# Side-chain swaps in a minibinder against mouse LY49A

Target, mouse LY49A: STVLDSLQHTGRGDKVYWFCYGMKCYYFVMDRKTWSGCKQTCQSSSLSLLKIDDEDELKFLQLVVPSDSCWVGLSYDNKKKDWAWIDNRPSKLALNTRKYNIRDGGCMLLSKTRLDNGNCDQVFICICGKRLDKFPH

Starting minibinder: MEIPDFSNAPKYEVEVDGLKQIIYPLGDYILVYDVQKGKFLAAKAKLPIELMDIIIKYFIKDYPEKEKKIVLEAYKKVKKLVQ

Modelled complex:
């Protein structure tokens, strides 16, 4: 289990934890929501459901996420018949079904071990993200 | 949920064996700025210090061992000051 798991199980602390790493900030909304609920929650706070930019970011996140799965900003676009990130822009993170066992349909979950598609109406923790401006001196 | 404004926050400069760091004590957390890489690690947050230990170790994972030791010792000193 992770430190975030321990806080959730004890009922201590707030329902949102956050930290910044590199040029991005990460917000874990521990009160579980559907994928669209996560999207709306992130947006209402001027954040967006997390876009994972590359393999290094994925490896880092898997060290810090709770053991339960978390919604990220990736969903299957039925019109395009392809996965789409929240900003409709590509990522350097490769998505192939053999590597991550990703199938058509649904929304994307991140866990300590893999990305996996799930039913968008199920409730999970949200990961919201925000890119930082230049570092102030 | 807001990103902290640390442009006017107090800061400490630490230099050991040529490795320069700028450290901001932001509430319960430490912001470490690596001058060579132009990056910072963290800002004020609701986050247990144990998770911060993991994040710091990951941030420096590719540093030479001598430099890892320097950063970890500086982090330990600042962590004691803010606890």
């Amino acid at each position: 289990s992770t430190v975030l798991d321990s806080l959730q199980h004890t009922g201590r602390g707030d329902k949102v934890y956050w930290f910044c790493y590199g040029m991005k900030c990460y917000y874990f909304v521990m009160d579980r929501k559907t994928w669209s609920g996560c999207k709306q929650t992130c947006q209402s706070s001027s954040l967006s459901l997390l876009k994972i930019d590359d393999e290094d970011e994925l490896k880092f996140l898997q060290l810090v996420v709770p053991s339960d799965s978390c919604w990220v900003g990736l969903s299957y676009d039925n019109k395009k018949k392809d996965w789409a990130w929240i900003d409709n822009r590509p990522s350097k993170l490769a998505l192939n079904t053999r590597k991550y066992n990703i199938r058509d349909g649904g929304c994307m979950l991140l866990s300590k071990t893999r990305l996996d598609n799930g039913n968008c109406d199920q409730v999970f923790i949200c990961i919201c993200g925000k890119r930082l401006d230049k570092f102030p001196h | 949920m807001e990103i902290p404004d640390f442009s006017n926050a107090p800061k400490y400069e630490v230099e050991v064996d040529g490795l320069k760091q700028i450290i901001y004590p932001l509430g319960d957390y430490i912001l470490v700025y690596d001058v060579q890489k132009g990056k910072f690690l963290a800002a004020k947050a609701k986050l247990p210090i144990e998770l911060m230990d993991i994040i710091i170790k990951y941030f420096i994972k590719d540093y030479p061992e001598k430099e890892k030791k320097i950063v970890l010792e500086a982090y330990k000193k600042v962590k004691k000051l803010v606890q």

All structures and outcomes below were computed, and none was confirmed by experiment.

## A45K + I55M

Binder A45 and I55 sat in the helix, with unknown contacts because the starting design could not be reliably placed on the target. Introducing A45K + I55M improved predicted binding, and both swaps were kept.

M55 lay against target F19 and F60, while K45 made no lasting contact. Flexible methionine may suit this aromatic patch, although neither swap was tested alone.

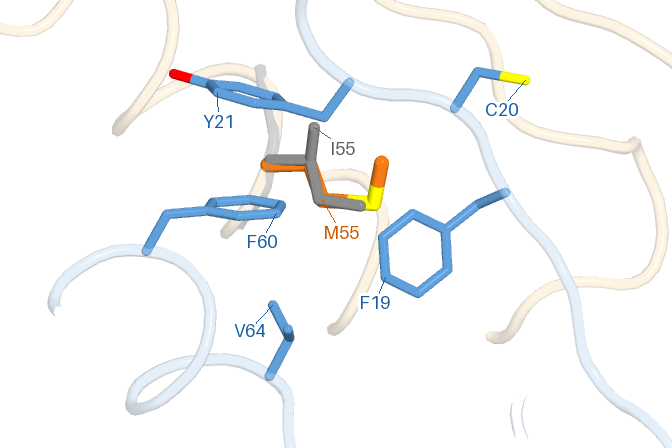
I55M near target F19, Y21 and F60, with the old side chain gray, the new one orange and target residues blue. The close-ups each come from a single predicted structure, whose polar contacts are dashed; only those that persist from model to model count as bonds in the text.

## A42K

Binder A42, in the fourth strand, shared a backbone hydrogen bond with target C20. Placed in the best design so far, A42K shifted predicted binding sharply for the worse and was dropped.

The variant had no dependable binding mode. Lysine probably brought a long, charged side chain too close to the largely nonpolar surface around target W18 and C20.

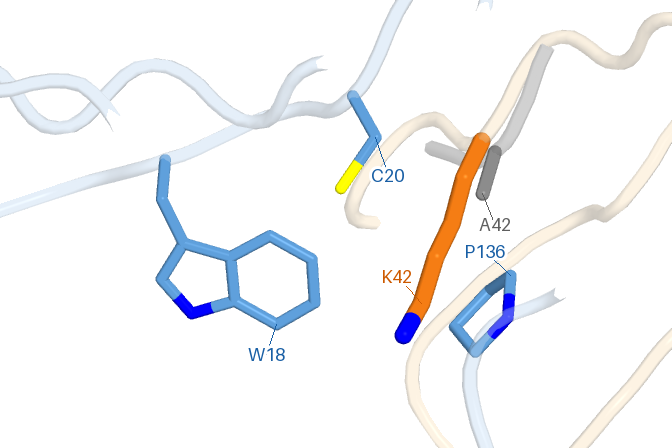
A42K beside target W18, C20 and P136.

## A42L

This swap replaced the same alanine, whose only contact was its backbone bond to target C20. For predicted binding, A42L was beneficial, and it was carried forward.

L42 kept that bond and added side-chain packing against target W18 and C20, probably covering surface that alanine left open. Elsewhere, binder Y58 and F59 gained backbone hydrogen bonds to target Y21, while packing was lost between Y58 and Y21 and between binder F6 and target P136.

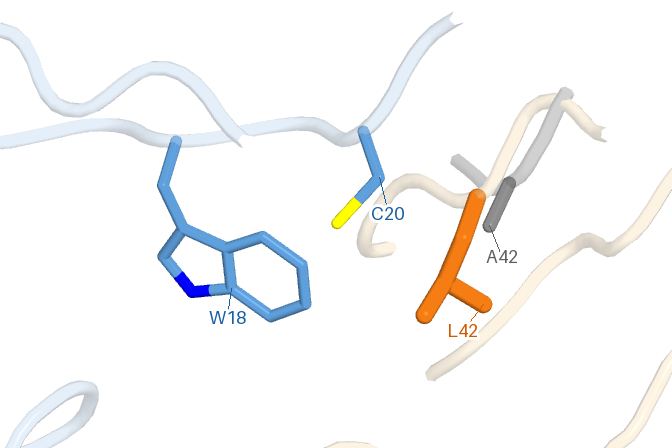
A42L beside target W18 and C20.

## L41R

Binder L41, also in the fourth strand, only grazed target C20 and Y21. L41R was evaluated, and the prediction was strongly unfavorable, so leucine stayed.

No reliable complex emerged. Despite its light contact, this position may lie too close to the target to accommodate arginine's length and charge.

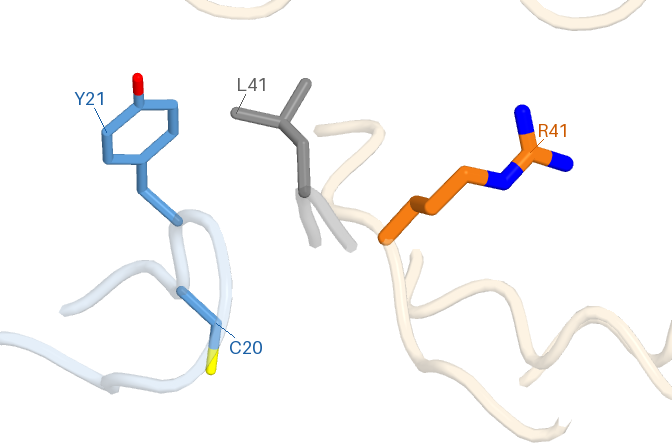
L41R next to target C20 and Y21.

## Q36N + L47N

Binder Q36 sat in a loop without a steady partner, and helix residue L47 rested on target Y17 and F19. With Q36N + L47N adopted, the target was expected to be held about as tightly as before. Neither swap was kept.

N47 retained only Y17, and N36 stayed unengaged. Binder M55 lost its aromatic partners, but binder M1, Y24 and L31 picked up target V16, F135 and P136, respectively. Gains and losses may have roughly cancelled.

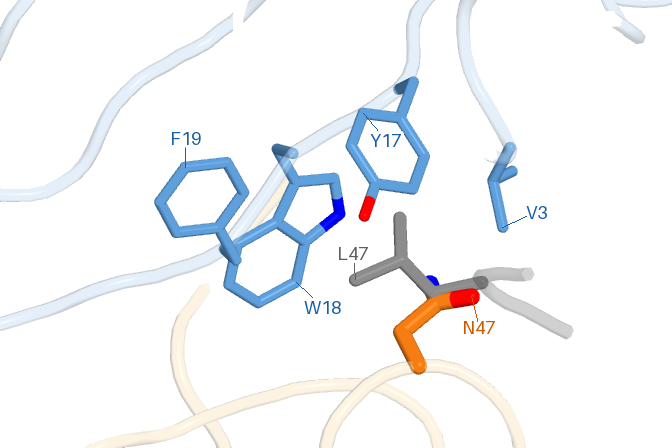
L47N among target V3, Y17, W18 and F19.

## L42T

Binder L42 covered target W18 and C20 and hydrogen-bonded to the C20 backbone. Swapped into the best design so far, L42T severely impaired modelled binding and was discarded.

T42 still touched C20 but lost both W18 and the backbone bond. The bonds from binder Y58 and F59 to target Y21 also disappeared. Threonine, short, polar and branched near the backbone, may have disturbed the strand pairing that both alanine and leucine allowed.

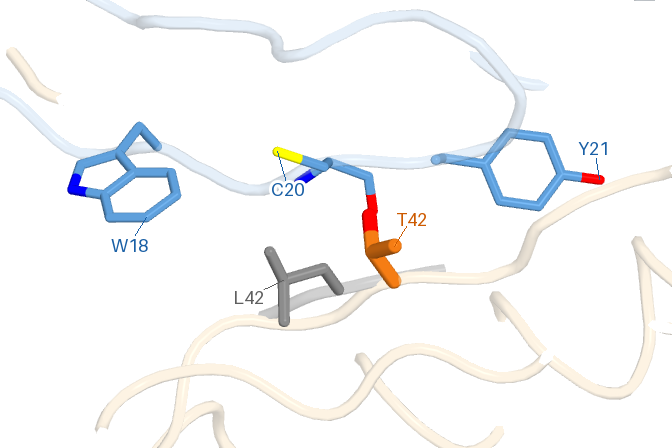
L42T beside target W18, C20 and Y21.

## L51M

Binder L51 leaned from the helix onto target V64. When L51M was introduced, predicted binding weakened, and leucine was retained.

M51 only brushed target F19 and V64. Both side chains are hydrophobic, so leucine's compact, branched shape was probably the better fit.

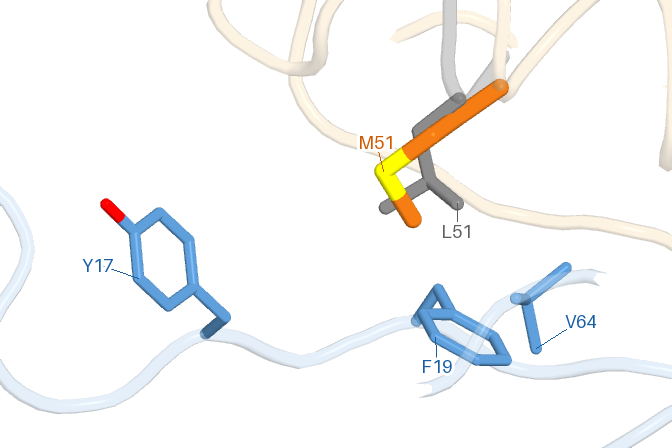
L51M near target Y17, F19 and V64.

## L31Y + Y58L

Binder L31, in the third strand, touched target F135. Helix residue Y58 lay against target D56, K59, F60 and L63, with hydrogen bonds to D56 and Y21. In the best design so far, L31Y + Y58L caused a large unfavorable shift in computed binding and was set aside.

The binder could no longer be placed with confidence. Leucine lacks tyrosine's ring and hydroxyl, and tyrosine at position 31 may have crowded target F135. Either swap could have been responsible.

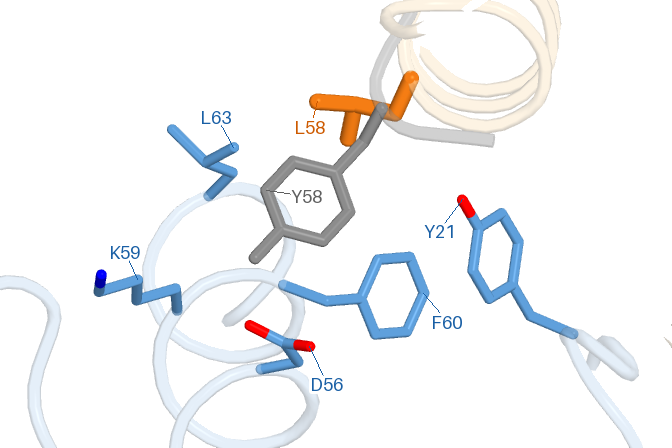
Y58L among target Y21, D56, K59, F60 and L63.

## P48Q + I56L

Binder P48 and I56 were helix residues with no persistent target contact. For predicted binding, P48Q + I56L was highly beneficial, and this variant became the best design so far.

Neither new residue engaged the target. Near the binder's N-terminus, I3 moved from target L132 to W18, F6 regained target P136, and S7 reached target H137. Binder M55 left target F19 and F60. Proline cannot donate a helical hydrogen bond, and leucine generally suits helices better than isoleucine, so the pair may have acted through the binder's fold. Their separate contributions remained unknown.

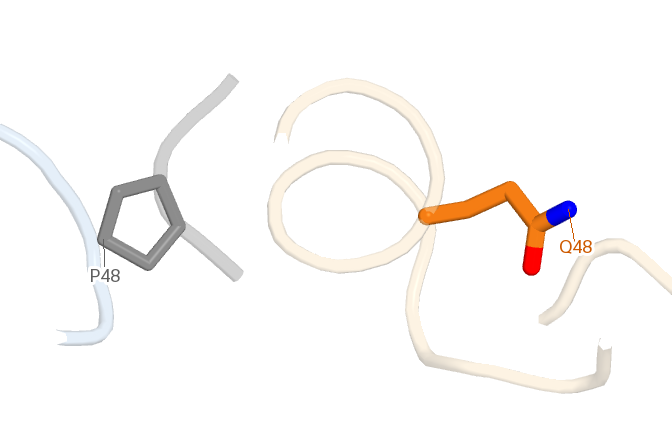
P48Q, with the old binder laid onto the new pose and no target residue close enough to draw.

## K39S + L51W

Binder K39, in the fourth strand, touched target G22, and L51 now sat against target F19 and V64. K39S + L51W was assessed, and the computed verdict was strongly unfavorable. The pair was dropped.

S39 still met G22, and W51 added target F60 to leucine's partners. However, binder I54 lost target V64, binder F6 lost target P136, and binder I3 returned from target W18 to L132. The bulky indole may have pushed other parts of the interface apart, though K39S could have contributed.

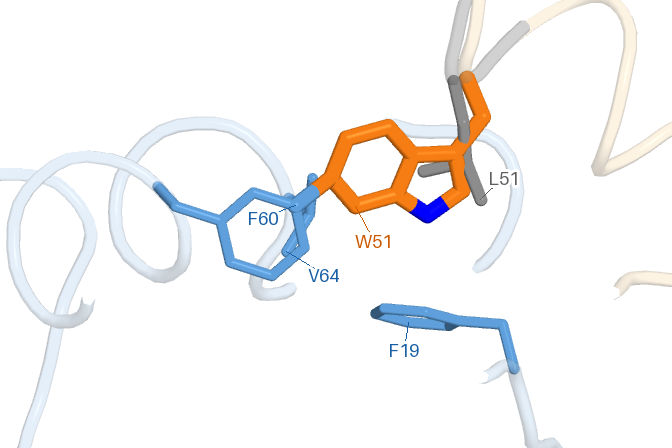
L51W against target F19, F60 and V64.

## L41A + L47K

At this stage, binder L41 rested on target Y21, and binder L47 on target V3, L4 and F19. Were L41A + L47K adopted, the target was predicted to be held far more weakly, so both leucines stayed.

The binder shifted, leaving A41 on target L7 and K47 just reaching target V64. Binder M1 lost target Y27, and binder I3 lost target W18 and C25. Shrinking one leucine and putting a charge in place of the other probably removed hydrophobic support for the earlier orientation.

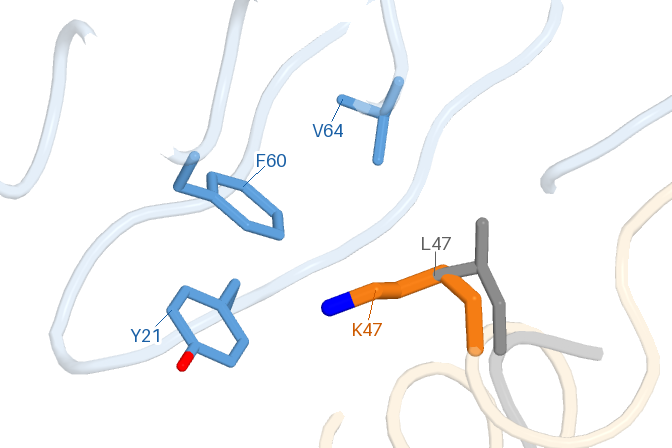
L47K near target Y21, F60 and V64, with the old binder laid onto the new pose.

## F40W + L42Q

Binder F40 contacted target M23, F135 and P136, and L42 covered target W18 and C20. Their backbones bonded to target G22 and C20, respectively. Swapped in together, F40W + L42Q greatly impaired predicted binding and was not kept.

No trustworthy arrangement was found. A larger ring at 40, a polar amide at 42, or both may have disrupted the pairing of this strand with the target.

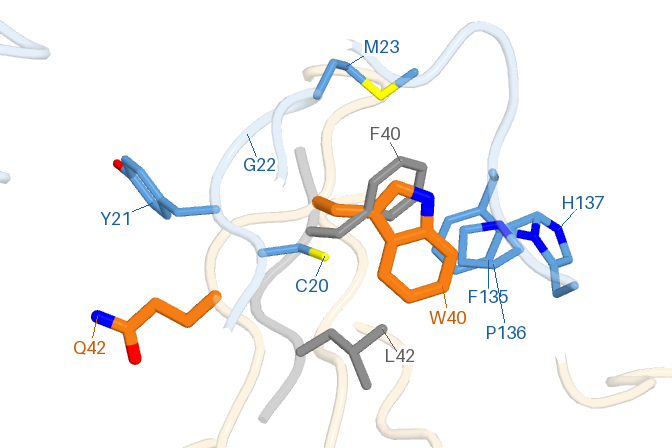
F40W + L42Q near target C20, G22, M23, F135 and P136, with the variant laid onto the earlier design's pose.

## F6L + Y24N

Binder loop residue F6 lay on target P136 and shared a backbone hydrogen bond with it. Binder Y24, in the second strand, touched target F135. Introducing F6L + Y24N weakened modelled binding greatly, and the variant was rejected.

Its position on the target was uncertain. Both swaps removed aromatic rings that may have helped hold the target's C-terminal loop, but their effects could not be separated.

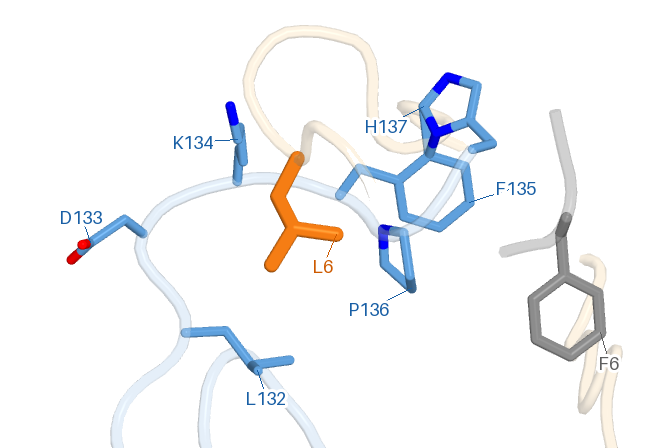
F6L near target F135, P136 and H137, with the variant laid onto the earlier design's pose.

## E50Q

Binder helix residue E50 touched target V3 and hydrogen-bonded to its backbone. Placed in the best design so far, E50Q left predicted binding about where it was, and glutamate was retained.

Q50 kept the packing without the hydrogen bond, and binder I3 traded target W18 for L132. The bond probably contributed little, as is common where water can compete.

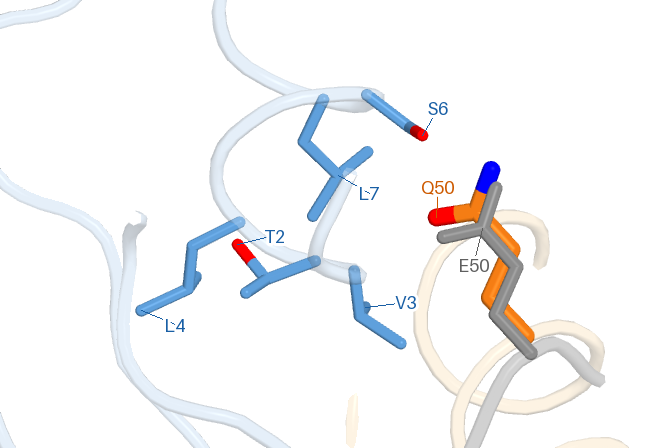
E50Q beside target T2, V3 and L4.

## V14I + Q36N

Neither binder V14, in the first strand, nor loop residue Q36 had a steady target partner. For computed binding, V14I + Q36N was harmful, and it was not carried forward.

Both positions stayed unengaged. Binder S7, I54 and F59 lost packing with target H137, V64 and Y21, respectively, while binder M55 regained target F60. The contacts did not reveal how the swaps caused these changes.

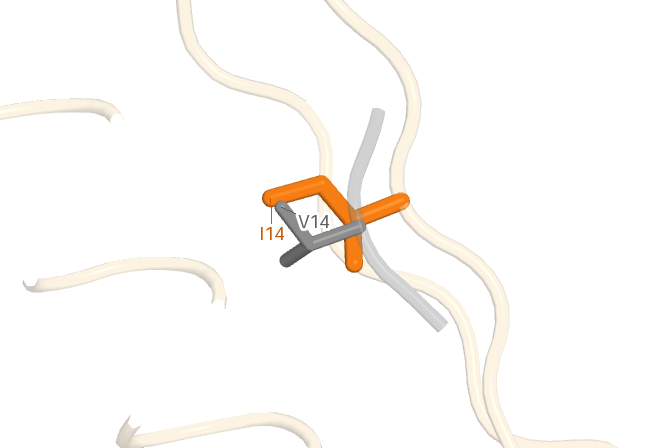
V14I, with no target residue close enough to draw.

## F6Y + I54L

Binder F6 held target P136 through packing and a backbone bond, and helix residue I54 sat against target L63 and V64. F6Y + I54L was evaluated, and the predicted effect was strongly unfavorable. Both swaps were dropped.

No convincing complex was obtained. An added hydroxyl at 6 or altered branching at 54 may have spoiled a close fit, but neither was tested alone.

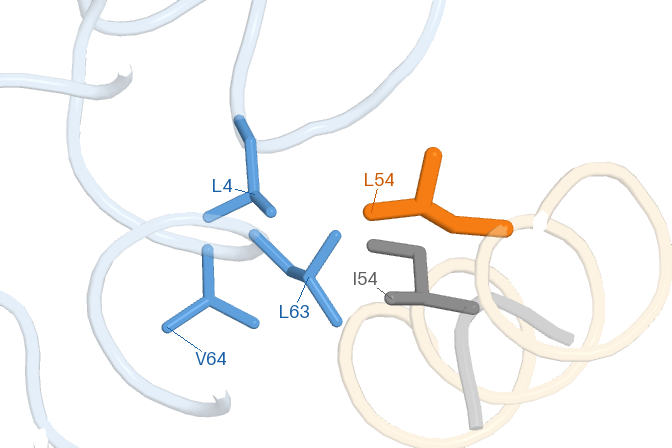
I54L near target L4, L63 and V64, with the variant laid onto the earlier design's pose.

## A42L + A45K + P48Q + I55M + I56L

The best design overall carried these five swaps. Its interface was modelled with confidence, and its predicted binding was far better than that of the start.

Final minibinder: MEIPDFSNAPKYEVEVDGLKQIIYPLGDYILVYDVQKGKFLLAKKKLQIELMDIMLKYFIKDYPEKEKKIVLEAYKKVKKLVQ

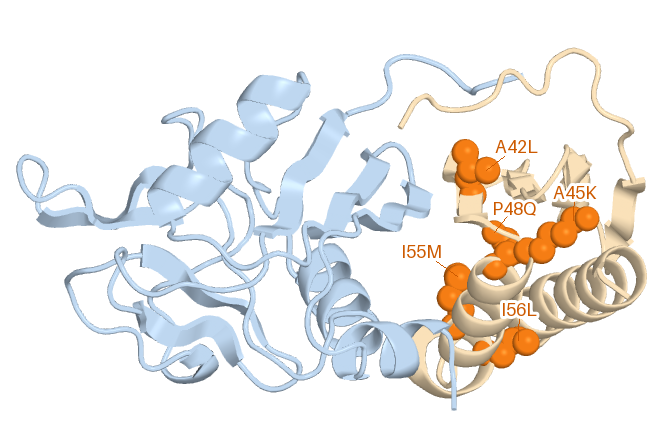
The final complex, with the target pale blue, the binder pale orange and side chains that differ from the start as orange spheres.

## What the predictions favored for LY49A

The predictions favored a hydrophobic binder strand, F40, L41 and L42, with backbone bonds to target G22 and C20. The clearest evidence came from position 42, where leucine reached target W18 and outperformed alanine, while lysine and threonine were very costly. Arginine at 41 was also a swap to avoid.

On the binder helix, the favored design presented L47, L51, I54, M55, Y58 and F59 to a largely nonpolar surface including target F19, Y21, F60, L63 and V64. Leucine was preferred to methionine at 51, whereas the charge at 50 appeared dispensable. Glutamine at 48 together with leucine at 56 helped greatly without touching the target.

Binder F6, Y24, L31, Y33 and F40 supplied rings and nonpolar surface around target F135 and P136. Paired swaps involving positions 6, 24, 31, 40, 54 or 58 all fared poorly. Although these did not isolate any one residue, the predictions favored preserving those shapes and treating even conservative swaps with caution.